The target is a CdiI immunity protein domain-containing protein from Roseospira.

Target (residues unprefixed): MAAFPHLDQLFGGYLHQDFDAVHGSFEEAVADFARTDPSRVEPLRQEMTRFLAHYGADADAEYTRRYGGDIALAAPDETAAALFGEIDALLVAAR

Starting antibody Fv (heavy chain H:, light chain L:, each numbered sequentially): VH: QVQLQQSGAELVRPGTSVKISCKASGYTLTSYLIGWVKQRPGHGLEWIGDINPSSGNTNYNEKFKGKATLTADTSSSTAYMQLSSLTSEDSAVYFCATEDTDEDYWGQGTTLTVSS VL: DIQMTQSSSSFSVSLGDRTTITCKASEDIYGLLAWFQQKPGNAPRLLISGAIFLQTGVPSRFSGSGSGKDYTLSITSLQTEDVATYYCQQELGLSLTFGGGTKLEIK

Every structure, and every gain, loss or tie in binding, is a computed estimate rather than a measurement.

## Step 1: L:L92P

Could L:L92P, in CDR-L3, boost affinity for the target?

Result: No, predicted binding drops sharply. The leucine rests against Q46 on a target helix, whereas the proline variant cannot be placed reliably. Proline may both sacrifice that contact and distort the loop. The starting design remains the incumbent, the best so far.

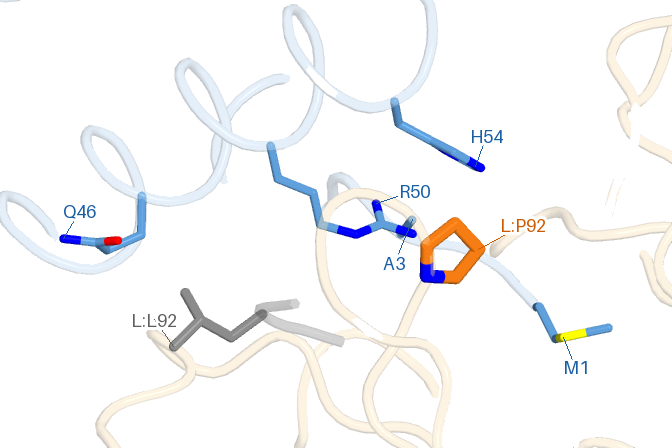
L:L92P laid onto the incumbent's pose near Q46 and R50, with the old side chain gray, the new one orange and target residues blue. In every panel, a dashed line is a polar contact in that particular model; only those that persist from model to model count as bonds in the text.

## Step 2: L:Y30F

Does L:Y30F, in CDR-L1, favour or disfavour binding?

Result: Neither, by prediction, so the incumbent stays. Both rings lie against E42 and Q46, suggesting that the tyrosine hydroxyl adds little.

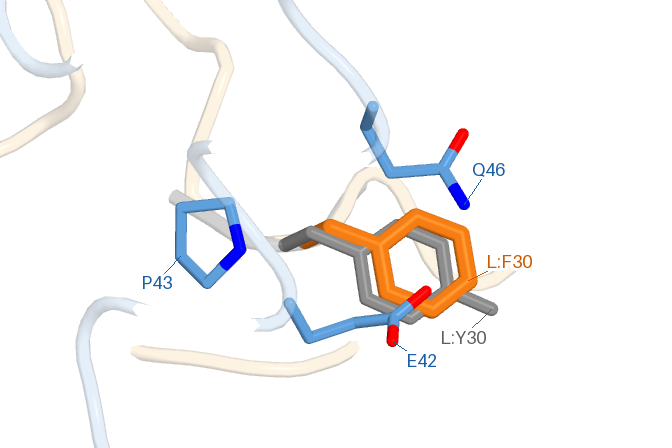
L:Y30F beside E42, P43 and Q46.

## Step 3: L:G50R

How does L:G50R, in CDR-L2, compare with the incumbent in affinity?

Result: It is predicted to fall far short and is discarded. Glycine just grazes P5, and with arginine no dependable binding pose emerges. There may be no room for a long, charged side chain so near the target.

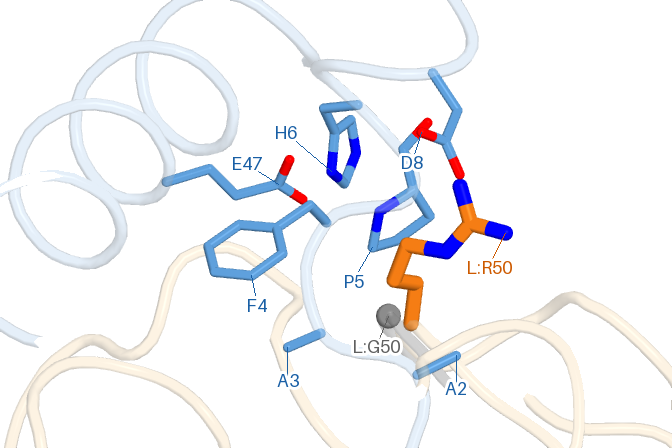
L:G50R laid onto the incumbent's pose near P5, H6 and E47.

## Step 4: H:Y32F

Would H:Y32F, in CDR-H1, strengthen the binder's grip?

Result: No, modelled binding stays roughly level, and the edit is not kept. Tyrosine only brushes R65 and phenylalanine makes no lasting contact, so there seems little to lose at this fringe position.

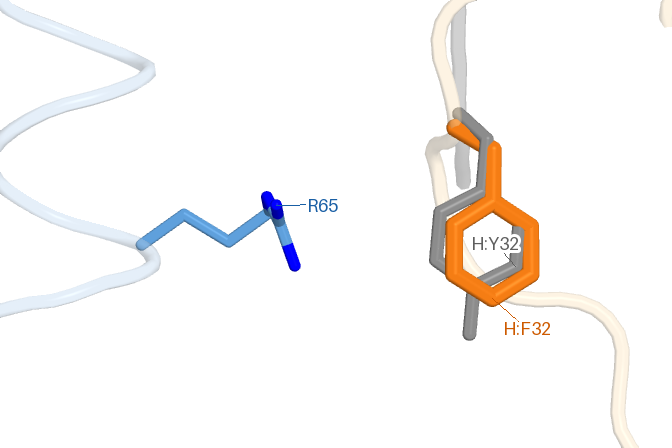
H:Y32F near R65.

## Step 5: H:S31Q

Is H:S31Q, in CDR-H1, likely to harm binding?

Result: No, it is predicted to be neutral and is set aside. Serine and the longer glutamine both merely skim R65. Elsewhere, H:D100 settles against R66 but also nears the like-charged E62, changes that may offset each other.

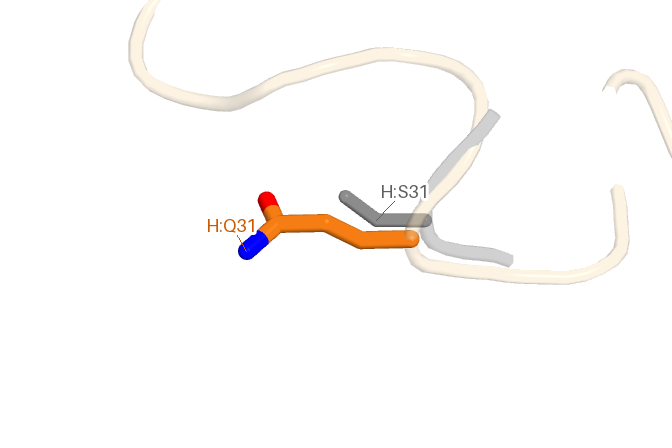
H:S31Q, with no target residue close enough to be drawn.

## Step 6: L:Q89D

Could L:Q89D, in CDR-L3, raise affinity?

Result: No, computed binding holds level, and glutamine stays. Either residue makes only glancing contact with M1, so the added negative charge apparently finds no useful partner.

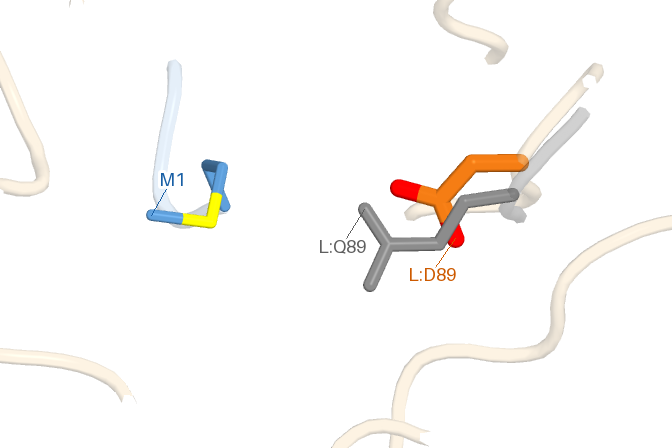
L:Q89D near M1.

## Step 7: H:D100E

Does H:D100E, in CDR-H3, help or hinder binding?

Result: It is predicted to do neither, leaving the incumbent in place. Aspartate touches F4 and hydrogen-bonds to Y55 and, through its backbone, R66. The longer glutamate keeps these and adds contact with A2, hydrogen bonds to H54 and the M1 backbone, and a salt bridge with R66. The contacts do not explain the tie, a reminder that a richer network need not mean a better design.

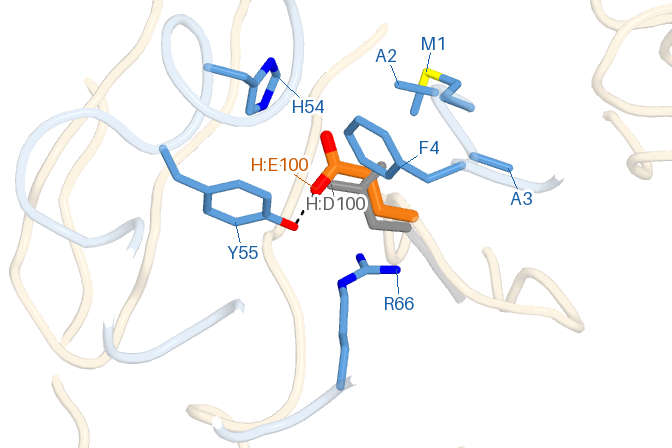
H:D100E among M1, A2, F4, H54, Y55 and R66.

## Step 8: L:S49T

How does L:S49T, in the framework beside CDR-L2, measure up to the incumbent?

Result: It outperforms it in predicted binding and becomes the new incumbent. Serine touches A2, while threonine meets A3 in the same N-terminal stretch. Its extra methyl group plausibly fits this small nonpolar surface better. L:G93 also gains a backbone hydrogen bond to R50, although H:D100 approaches the like-charged E62.

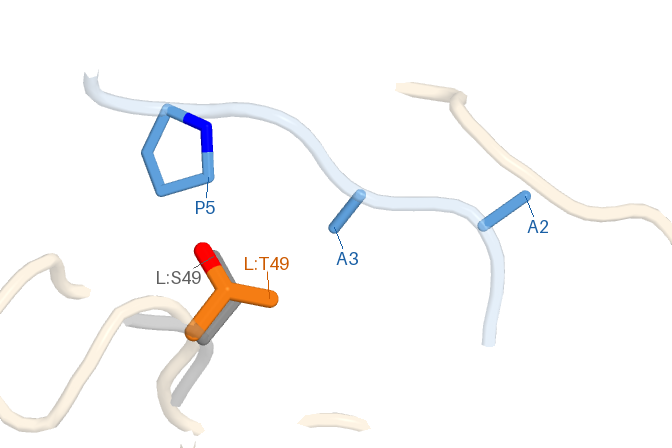
L:S49T beside A2, A3 and P5.

## Step 9: L:F53V

Would L:F53V, in CDR-L2, tighten the hold on the target?

Result: No, the predicted hold is far weaker, and the edit is rejected. Phenylalanine covers P5, H6 and Q9 on the target's first helix, while the valine variant has no trustworthy pose. Valine is hydrophobic too, but probably too small to replace that broad ring.

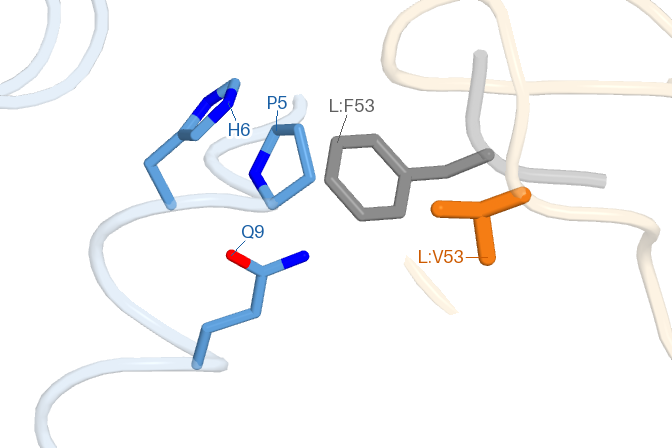
L:F53V with P5, H6 and Q9.

## Step 10: H:D50E

Is H:D50E, in CDR-H2, likely to be harmful?

Result: Yes, predicted binding declines, so aspartate stays. Both acids hydrogen-bond to H54, while M1 trades contact with H:W106 for L:L46. The contacts give no clear cause, though the longer side chain may reach H54 in a more strained position.

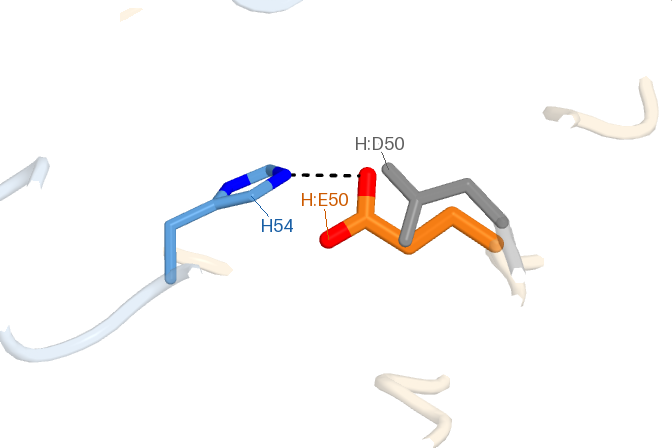
H:D50E beside H54.

## Step 11: L:T49K

Could the framework edit L:T49K improve affinity?

Result: No, computed binding falls steeply, and threonine is retained. Lysine still touches A3, but the L:G93 hydrogen bond to R50 disappears as H:S31 gains one to R65. A long, charged side chain probably suits this nonpolar spot much less than compact serine or threonine.

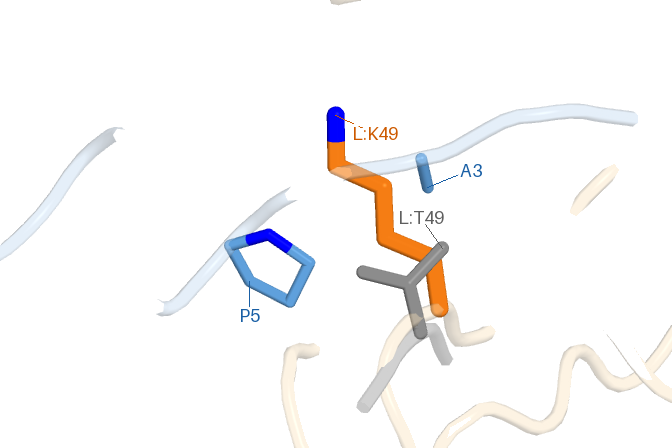
L:T49K beside A3 and P5.

## Step 12: H:S55G

Is binding favoured or disfavoured by H:S55G, in CDR-H2?

Result: It is disfavoured in the prediction, and the edit is dropped. Serine hydrogen-bonds to D58, which glycine, lacking a hydroxyl, no longer engages. Nearby H:N57 also stops nestling against D58, so the loop's hold on this acid seems to loosen.

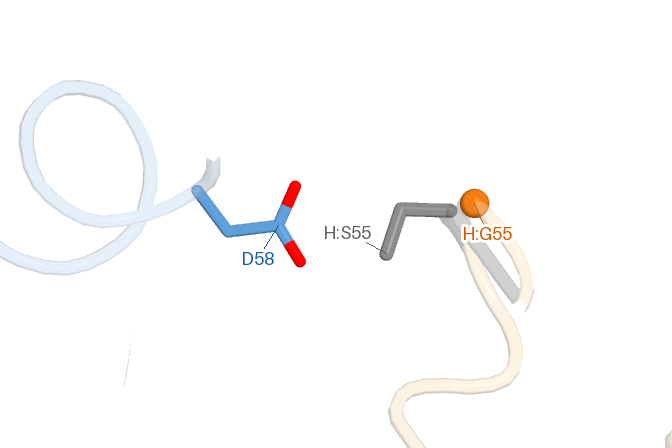
H:S55G near D58.

## Step 13: L:Y30H

Where does L:Y30H, in CDR-L1, stand against the incumbent?

Result: It closely matches it in predicted affinity and is not adopted. Histidine lies against E42 and Q46 as tyrosine and phenylalanine do, suggesting that various flat rings will serve. H:W106 loses contact with M1 at no evident cost.

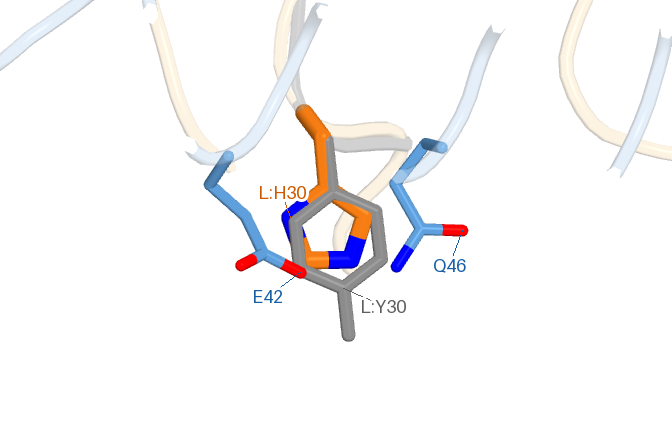
L:Y30H beside E42 and Q46.

## Step 14: H:N59L

Would H:N59L, in CDR-H2, firm up the grip?

Result: Yes, modelled binding strengthens, and this variant, which also carries L:S49T, becomes the incumbent. Asparagine hydrogen-bonds to the backbone of H54, whereas leucine presses against that residue, joined by H:W47 as H:L33 withdraws. Nonpolar cover for the histidine may be worth more than the lost bond. The backbone hydrogen bond from H:S31 to R65 appears and that from L:G93 to R50 vanishes, but the same swap occurs in step 11, so it is unlikely to explain the gain.

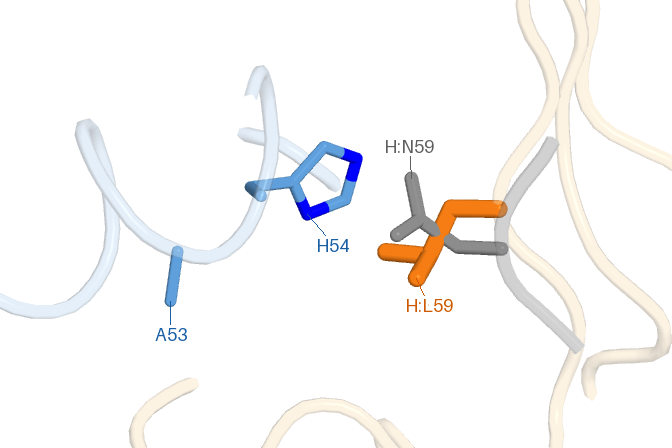
H:N59L beside A53 and H54.

## Step 15: H:S55R

Is H:S55R, in CDR-H2, likely to damage binding?

Result: Yes, it is predicted to be very harmful and is rejected. Arginine replaces serine's hydrogen bond to D58 with a salt bridge and close contact, while H:W106 leaves M1. These contacts do not account for so large a drop. Taken with the glycine result, it suggests that the site prefers a small hydrogen-bond donor.

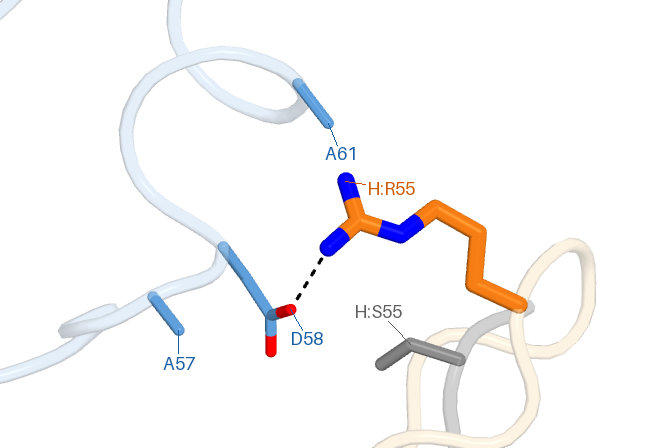
H:S55R near A57, D58 and A61.

## Step 16: L:L96K

Could L:L96K, in CDR-L3, enhance affinity?

Result: No, predicted binding is much weaker, and leucine stays. Leucine sits against M1, while lysine hydrogen-bonds to H54 instead. H:D100 gains a hydrogen bond to Y55, but H:W47 and L:L94 lose contact with H54, as does H:E99 with A2. The charge probably disrupts the nonpolar surroundings of M1 and H54.

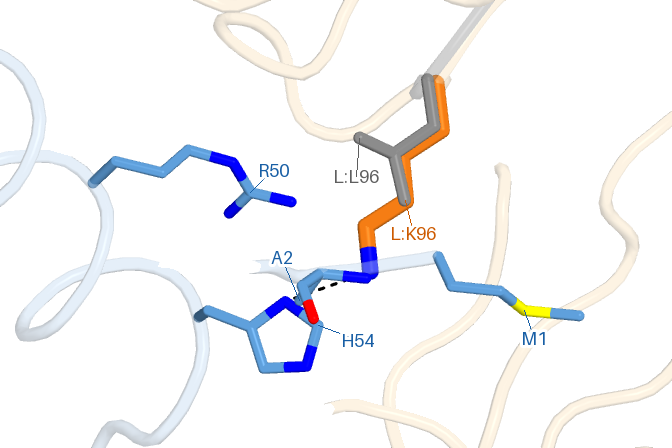
L:L96K among M1, A2, R50 and H54.

## The best design

The overall best is the step 14 design, carrying L:S49T and H:N59L. It is predicted to bind far better than the start, with a confidently modelled interface.

Final sequence: VH: QVQLQQSGAELVRPGTSVKISCKASGYTLTSYLIGWVKQRPGHGLEWIGDINPSSGNTLYNEKFKGKATLTADTSSSTAYMQLSSLTSEDSAVYFCATEDTDEDYWGQGTTLTVSS VL: DIQMTQSSSSFSVSLGDRTTITCKASEDIYGLLAWFQQKPGNAPRLLITGAIFLQTGVPSRFSGSGSGKDYTLSITSLQTEDVATYYCQQELGLSLTFGGGTKLEIK

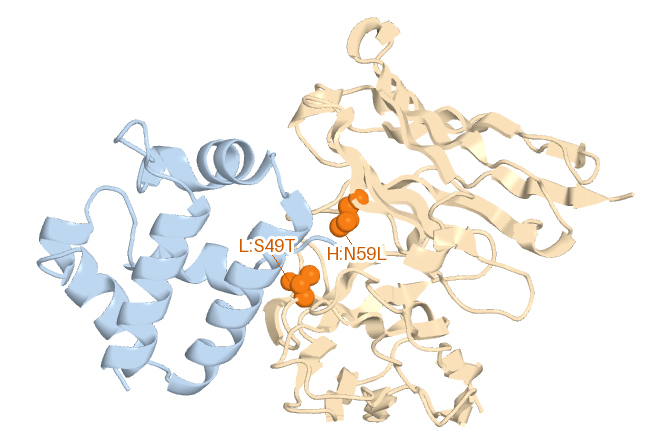
The final complex, with the target pale blue, the binder pale orange and the side chains that differ from the start as orange spheres.

## What this target wants

At the target's N-terminus, the predictions favour compact threonine at L:49 against A3 and P5, a broad aromatic ring at L:53 over P5, H6 and Q9, and leucine at L:96 against M1. Around H54 they favour leucine at H:59, alongside H:W47 and L:L94, and the short acid H:D50 as a hydrogen-bond partner. D58 appears best served by small donors, with H:S55 supported by H:N52 and H:N57. Leucine at L:92 and a ring at L:30 cover Q46.

Predicted binding changes little with the edits tried at H:31, H:32, H:100, L:30 and L:89. It suffers from long, positively charged side chains at L:49, L:50, L:96 and H:55, even where they form a new salt bridge or hydrogen bond. The predictions also argue against proline at L:92, valine at L:53, glycine at H:55 and glutamate at H:50.